Q: A methionine on a helix of NapD, a chaperone from Burkholderiaceae, lies beneath this nanobody's binding loops.

The target is: MSARLKNAFLEMALIPESHIAGIVVHASKLDLEKIKQAISMFPGSEIHAISPEGKMVVTLEADRSGVLADQIDAIHAMQGVYSASLVYQHHEHVAALDEEIRNEPDASKLY

The starting nanobody, the first parent, is: EVQLVESGGGLVQPGGSLRLSCAASGFTGSIITMGWFRQAPGQEREFVALIIWKLGITDYSDSAKGRFTISRDNAKNTVYLQMNSLKPEDTGVYFCAALLRLRSGSRTRVDSYWGQGTQVTVSS

Backbone model:
């Protein structure tokens, strides 16, 4: 669990849900550093891997799914991004501080 | 054309307070996120605090939580960082950062921008 998820959870007396999306971003090699910096400006974001071919594995976390959708849209709009594909999305209730979400892509769990 | 202008840095004793400001201008479009990163000499730039502009949702690093408060003024396109209980470890250059959705003619794009930084020094 990232430090950003822990921080959000410690403040969660006012936030009943945590929504997590895993995405694969495919981008121009020339723009990778700028795209990394831009993604780092989303609260709850984490970049897990970057390939030499310009593919990034990113997780986004927010207190509601509308925020995640806006963030994915913004990633698509970044200079040099070819695609940002949702691989995984899940949400959990406030009591999930003791549990990590399984990393299973499953669009049927979206809401 | 996009400008981020920071102010509010300075020299303060441990336990003191400072308030940083950063105004964004020179663009047509909207602010997605703004916030603060800092860099001490010989160190990598590190996250301090961010705010999602539309919703006012905030996030803090572990070192900032409980001592720093990020806020915004929508009318002025300005983000603030109130820093209380300052420690020598907080010393560094504080950079304003912004993620903007820009409109140019019929096209939009998202890009990140950085200010020049403002020095914060906490020393007895």
């Amino acid at each position: 669990m990232s430090a950003r998820l822990k921080n959000a959870f410690l403040e969660m007396a006012l936030i009943p849900e945590s929504h997590i999306a895993g995405i694969v971003v495919h981008a121009s090699k020339l723009d990778l550093e700028k795209i990394k910096q831009a993604i780092s400006m989303f609260p709850g974001s984490e970049i897990h891997a970057i390939s030499p071919e310009g593919k990034m594995v990113v997780t986004l976390e927010a207190d509601r799914s509308g925020v995640l959708a806006d963030q994915i849209d913004a990633i698509h709009a970044m200079q040099g991004v070819y695609s940002a594909s949702l691989v995984y999305q899940h949400h959990e209730h406030v009591a999930a501080l003791d549990e990590e979400i399984r990393n299973e892509p499953d669009a049927s769990k979206l809401y | 054309e996009v400008q981020l202008v920071e102010s509010g840095g300075g020299l303060v004793q441990p336990g003191g307070s400072l308030r940083l400001s950063c105004a964004a201008s020179g663009f047509t479009g909207s602010i997605i996120t703004m916030g603060w990163f800092r860099q001490a000499p010989g160190q990598e730039r590190e996250f301090v605090a961010l705010i999602i502009w539309k919703l006012g949702i905030t996030d803090y690093s572990d070192s900032a939580k409980g001592r720093f408060t990020i806020s915004r003024d929508n009318a002025k396109n300005t983000v603030y960082l109130q820093m209380n209980s300052l420690k020598p470890e907080d010393t560094g250059v504080y950079f304003c950062a912004a993620l903007l959705r820009l409109r140019s003619g019929s096209r939009t794009r998202v890009d990140s921008y950085w200010g020049q930084g403002t020095q914060v020094t906490v020393s007895s």

With each chain numbered sequentially, what surrounds that methionine?

A: Target M41 meets the binder's T33, L50, A97, L99, S112 and W114. These structures are computed rather than measured, and every verdict on binding is likewise a prediction from a modelled interface.

Q: Binder L55, in CDR2, only grazes target R64 and V67. Does L55D sacrifice binding strength?

A: Yes, a great deal of predicted strength is lost, and the parent stays. The variant has no reliable pose, which such faint original contacts do not explain.

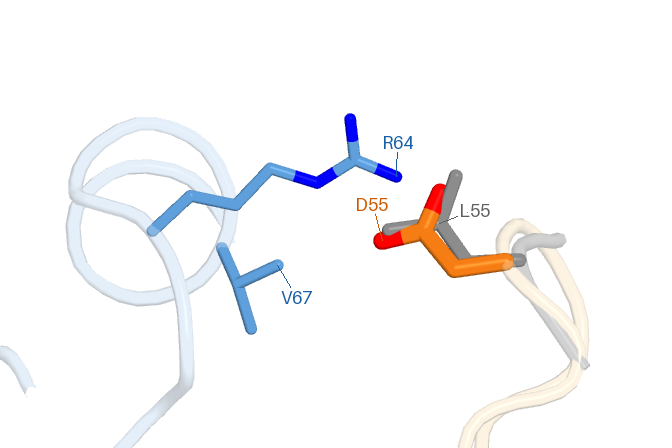
L55D is laid onto the parent's pose, with the old side chain gray, the new one orange, and target R64 and V67 blue. Each close-up shows one of several predicted models, with close polar atoms joined by dashes; only those that persist from model to model count as bonds in the text.

Q: In CDR2, I52 rests on target P43. In CDR3, V110 nestles against target A74, A77 and M78, with a backbone hydrogen bond to A77. Any binding penalty from I52Y with V110I?

A: Yes, a large predicted penalty. No convincing complex forms. Both side chains grow, and this pair alone cannot show which is responsible.

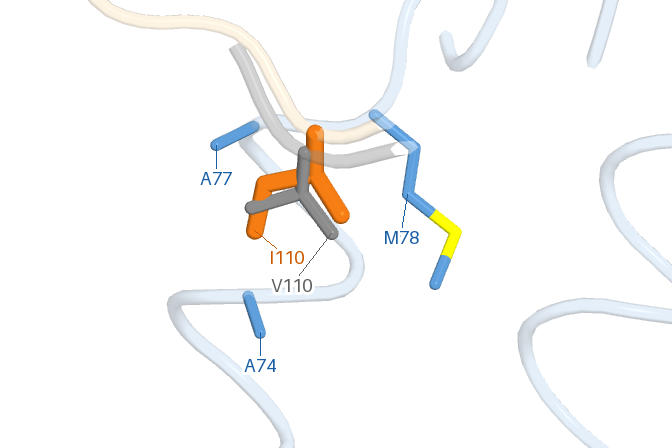
V110I is shown with target A74, A77 and M78.

Q: R109, in CDR3, brushes target A77 and Q79. After R109Y, paired with I52Y at the contact with target P43, how well does the nanobody bind?

A: Better than before, by prediction, so this becomes the parent. Y52 lies against target V67 and Y109 against target Q79. Binder L99 gains target M78, while binder L50 loses target P43. The rings may cover more surface, though neither earns the credit alone.

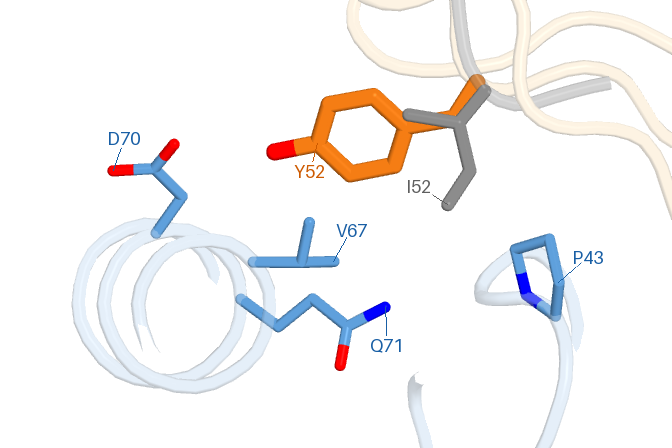
I52Y is shown with target P43, V67, D70 and Q71.

Q: I57, in CDR2, skims target D63 and V67. Does I57V sacrifice strength?

A: No, predicted strength is preserved, and the parent is kept. Valine just reaches target R64 and V67, so the missing methyl group probably contributes little.

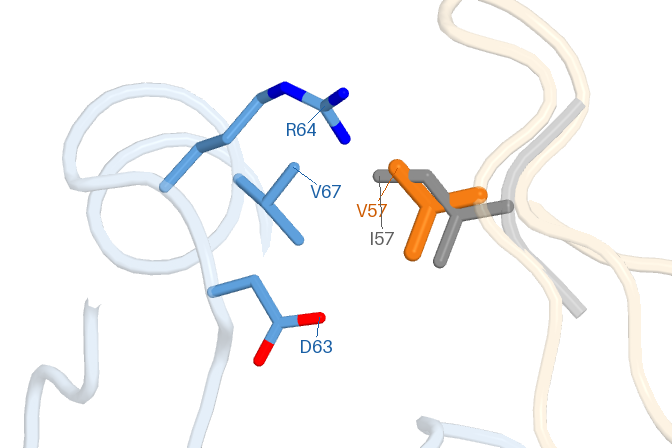
I57V is shown with target D63, R64 and V67.

Q: Binder V110 retains its nonpolar contacts, and its backbone now bonds to those of target A77 and Q79. Any penalty from V110H?

A: Yes, a heavy one is predicted, with no dependable pose. A larger, more polar ring may not fit where the backbones run so close.

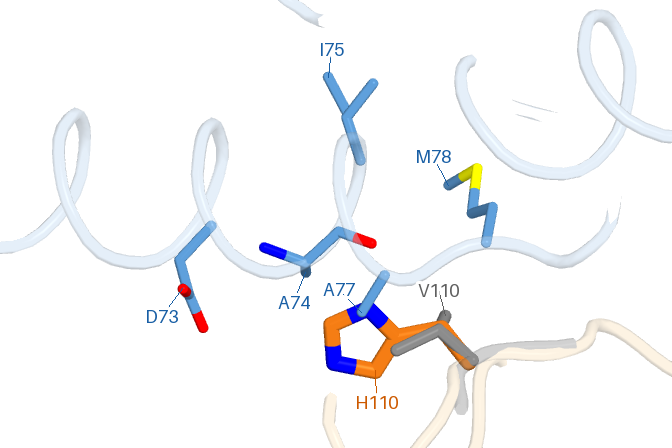
V110H is laid onto the parent's pose beside target D73, A74, I75, A77 and M78.

Q: T33, in CDR1, touches target M41 and hydrogen-bonds to its backbone. D111, in CDR3, forms a salt bridge with target K34. After T33V and D111M, how well does it bind?

A: Less well, the predictions say. V33 only grazes target F42, and M111 lies on target Q79. Binder I32, F37 and F47 gain target A74, M41 and P43 respectively, while binder L50 and V110 lose target M41 and A74. Losing the salt bridge may matter, but neither mutation is isolated.

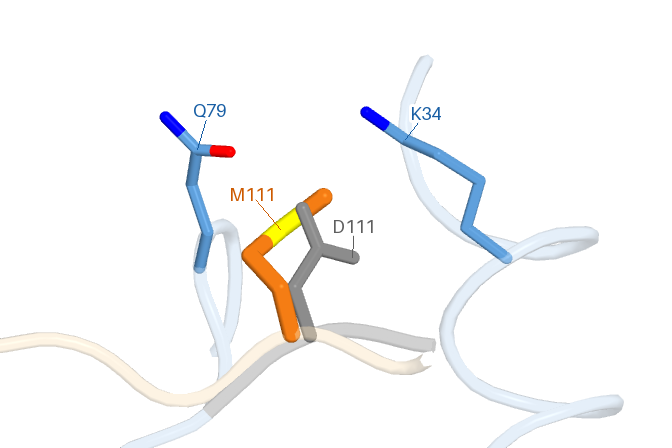
D111M is shown with target K34 and Q79.

Q: Binder L55 brushes target R64 and V67, and binder Y109 rests on target Q79. Does L55E with Y109N sacrifice strength?

A: No, computed strength holds, and the parent stays. E55 forms a salt bridge with target R64 and touches V67, but sits near the target's similarly charged D70. N109 only skims target A77 and Q79. Binder Y52 and I57 gain contacts, while V110 loses target A74. Gains and losses plausibly cancel.

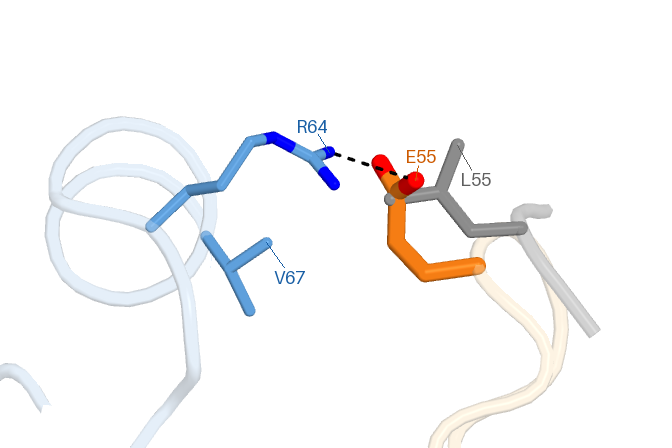
L55E is shown with target R64 and V67.

Q: L50, in CDR2, presses on target M41, which A98, in CDR3, hardly reaches. Any penalty from L50F with A98K?

A: Yes, a severe predicted penalty, and no pose is trustworthy. Added bulk or a charge near the nonpolar methionine could be the cause.

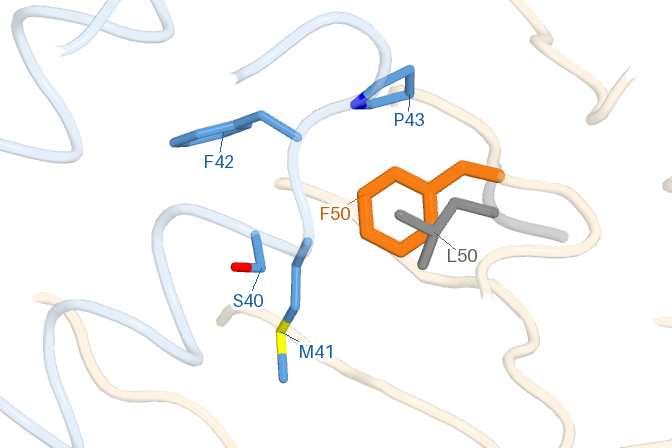
L50F is shown with target S40, M41, F42 and P43.

Q: Binder V110 sits against target A74, A77 and M78. After V110F, how well does it bind?

A: Probably far less well, as modelled, with no settled pose. Phenylalanine is nonpolar like valine, which points to size or shape as the trouble.

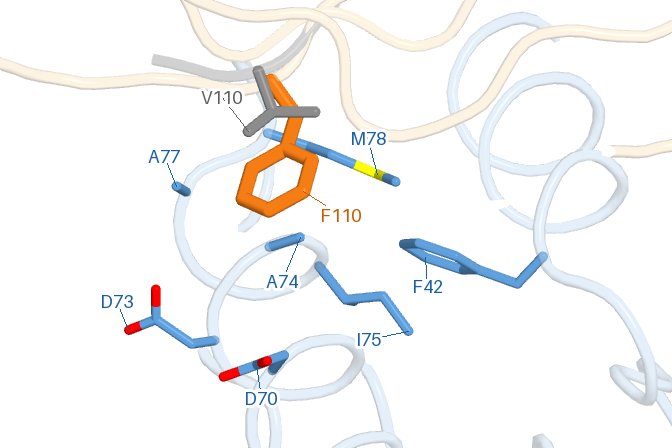
V110F is laid onto the parent's pose beside target F42, D70, D73, A74, I75, A77 and M78.

Q: L50W changes the binder's contact with target M41, and V110Y its contact with target A74, A77 and M78. Does the pair sacrifice strength?

A: Yes, predicted strength falls sharply, and the nanobody cannot be placed reliably. A ring at binder position 110 may be enough, so the effect of tryptophan is unknown.

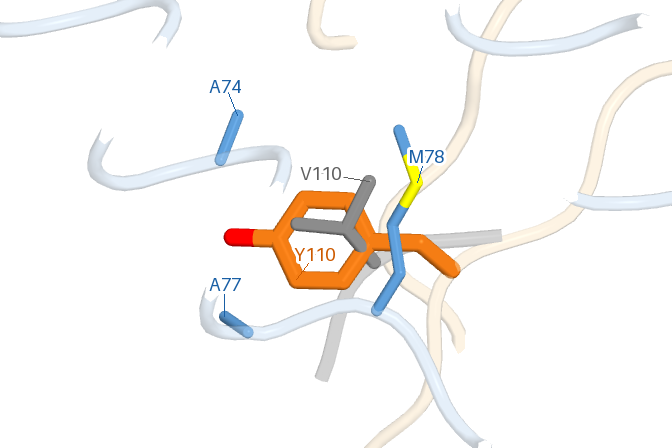
V110Y is shown with target A74, A77 and M78.

Q: Binder Y52 leans on target V67, and binder V110 on that same nonpolar patch. Any penalty from Y52D with V110T?

A: Yes, a large one is computed, without a credible pose. Threonine roughly keeps valine's shape, but both mutations bring polar groups to nonpolar surfaces, and either could be costly.

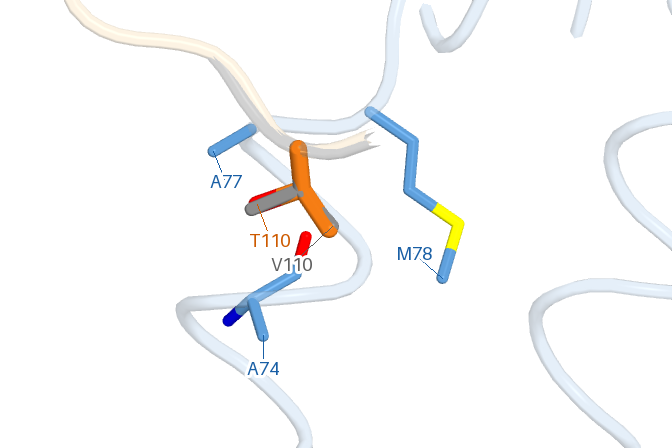
V110T is laid onto the parent's pose beside target A74, A77 and M78.

Q: I32, in CDR1, contacts target F42. After I32M, how well does it bind?

A: It is expected to bind less well. M32 meets target A74 instead. Binder F37, F47 and Y52 gain contacts, but T33 loses its hydrogen bond to target M41, and binder L50 and L99 leave target M41 and A38. The longer side chain seems to shift the interface unfavorably.

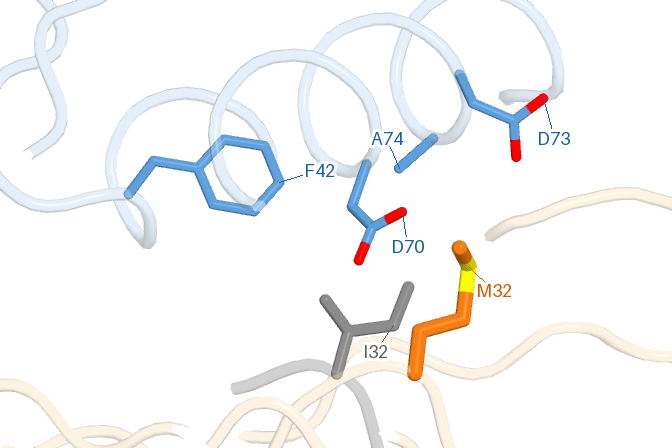
I32M is shown with target F42, D70, D73 and A74.

Q: Does V110I alone, at the valine touching target A74, A77 and M78, sacrifice strength?

A: Yes, the predicted loss is large, and no reliable pose emerges. Even one added carbon appears too much here, which could account for the earlier result of I52Y with V110I.

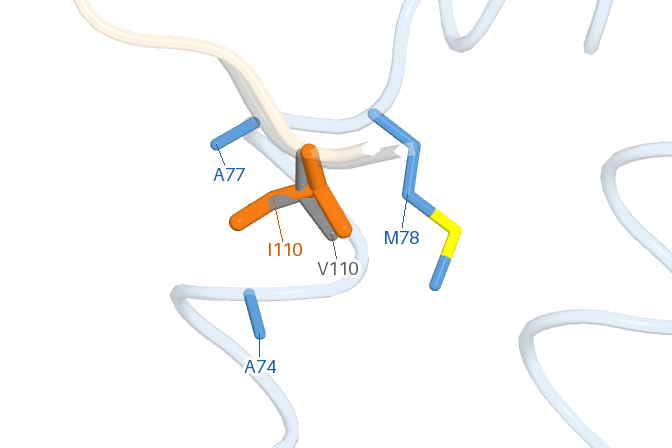
V110I is shown with target A74, A77 and M78.

Q: Binder T33 still touches target M41 and bonds to its backbone. Any penalty from T33F?

A: None; it's a large predicted bonus, and this becomes the parent. F33 gives up the hydrogen bond and covers target M41 and F42. Framework F37 gains target M41, and binder F47 and L50 gain target P43. Binder L50 and L99 release target M41, and L99 also leaves target A38. The ring probably suits this nonpolar patch and draws the framework in.

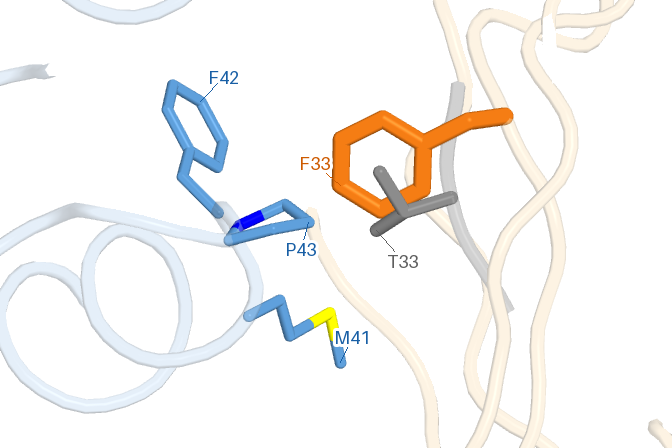
T33F is shown with target M41, F42 and P43.

Q: Binder Y52 now touches target V67 and hydrogen-bonds to target Q71, while L99, in CDR3, rests on target F42. After Y52I and L99F, how well does it bind?

A: Far less well, by prediction, with no convincing pose. Another ring may crowd target F42, though that cannot be separated from removing the tyrosine.

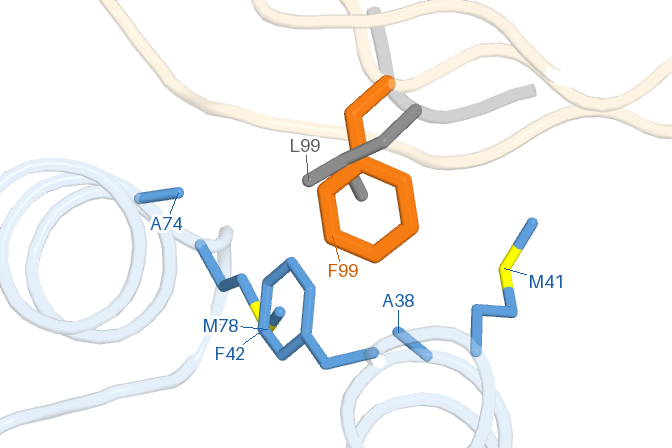
L99F is shown with target A38, M41, F42, A74 and M78.

Q: In CDR3, R101 forms a salt bridge with target D73, and Y113 grazes target M41. Does R101Y with Y113R sacrifice strength?

A: Yes, modelled strength drops steeply. Y101 merely brushes target A77, and R113 puts a positive charge near target K34. Lost attraction and new repulsion may both contribute.

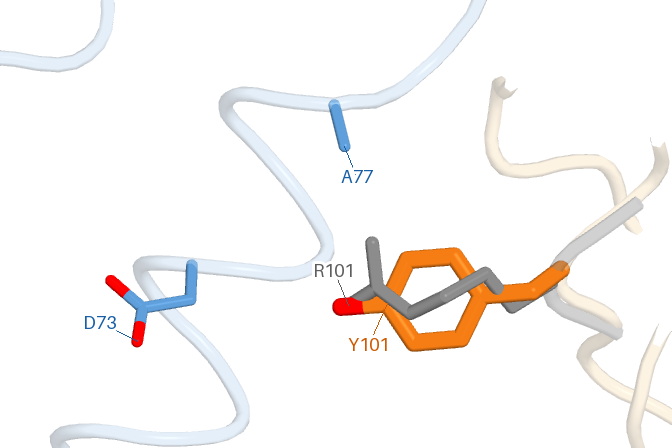
R101Y is shown with target D73 and A77.

Q: Binder F33 covers target M41 and F42, and binder Y52 engages target V67 and Q71. Any penalty from F33T with Y52L?

A: None is predicted, and no bonus either, so the parent stays. T33 regains its hydrogen bond to target M41, and L52 skims target P43, V67 and Q71. Binder L50 and L99 return to the methionine as F37 and F47 disengage. Given the gain from T33F, leucine may compensate for its reversal, but the contacts do not show how.

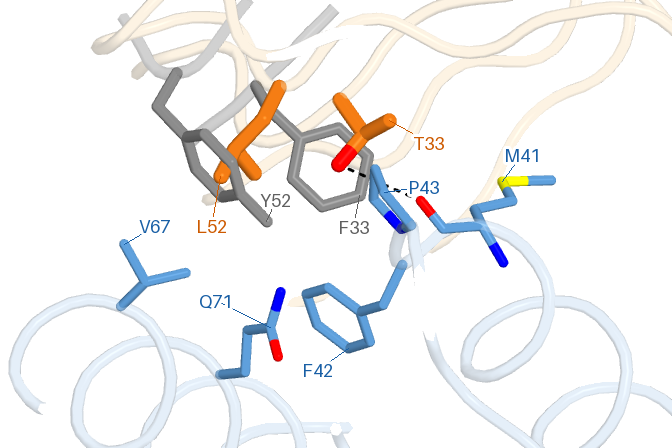
F33T and Y52L are shown with target M41, F42, P43, V67 and Q71.

Q: Binder L55 now has no lasting target contact, and binder Y109 rests on target Q79. After L55D and Y109W, how well does it bind?

A: Better than before, as computed, and both mutations are kept. D55 has no stable contact either, and W109 only grazes target A77 and Q79, but binder K54 gains a salt bridge with target D70. The benefit may therefore be indirect, and neither mutation can claim it alone. L55D fares very poorly in the starting design, so its effect apparently depends on the surrounding sequence.

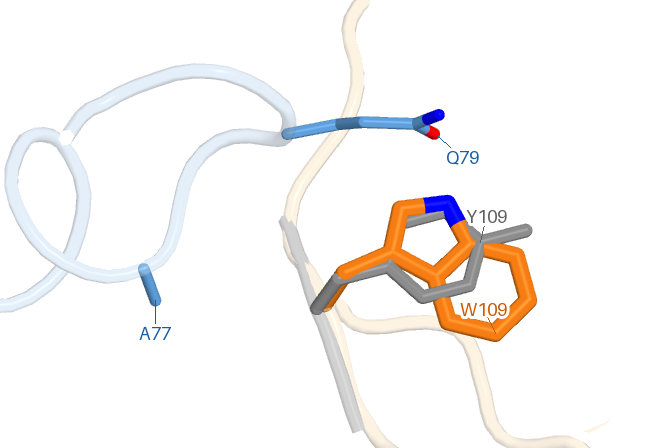
Y109W is shown with target A77 and Q79.

Q: Which design ranks highest overall?

A: That last variant, carrying T33F, I52Y, L55D and R109W. It has a confidently modelled interface and is predicted to bind far better than the start.

Its sequence is: EVQLVESGGGLVQPGGSLRLSCAASGFTGSIIFMGWFRQAPGQEREFVALIYWKDGITDYSDSAKGRFTISRDNAKNTVYLQMNSLKPEDTGVYFCAALLRLRSGSRTWVDSYWGQGTQVTVSS

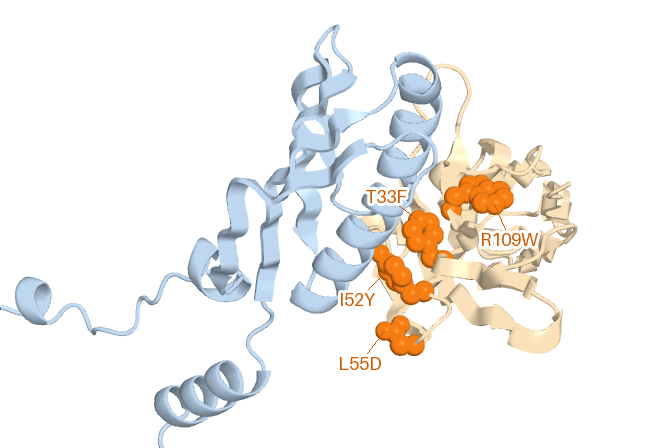
The whole final complex shows the target in pale blue and the binder in pale orange, with side chains that differ from the start as orange spheres.

Q: What does this target want from a binder?

A: The predictions favor nonpolar cover over target M41, F42 and P43. Binder F33 spans the first two, with F37, A97, S112 and W114 around the methionine, L99 on the phenylalanine, and F47, L50 and D59 on the proline. Binder F33 with Y52, which reaches target V67 and Q71, works well, although T33 with L52 ranks similarly.

They also favor valine at binder position 110, against target A77 and M78, with backbone bonds to target A77 and Q79. Isoleucine, histidine and phenylalanine each fare far worse there. Around this core they favor opposite charges, with binder D111 facing target K34 and binder K54 facing target D70. Binder positions 57 and 109 appear more forgiving.

On the binder, avoid enlarging V110 or putting methionine at 32. On the weaker evidence of paired mutations, also avoid rings at 50 and 99, removing the charge at 101 or 111, and adding positive charge near target M41 or K34.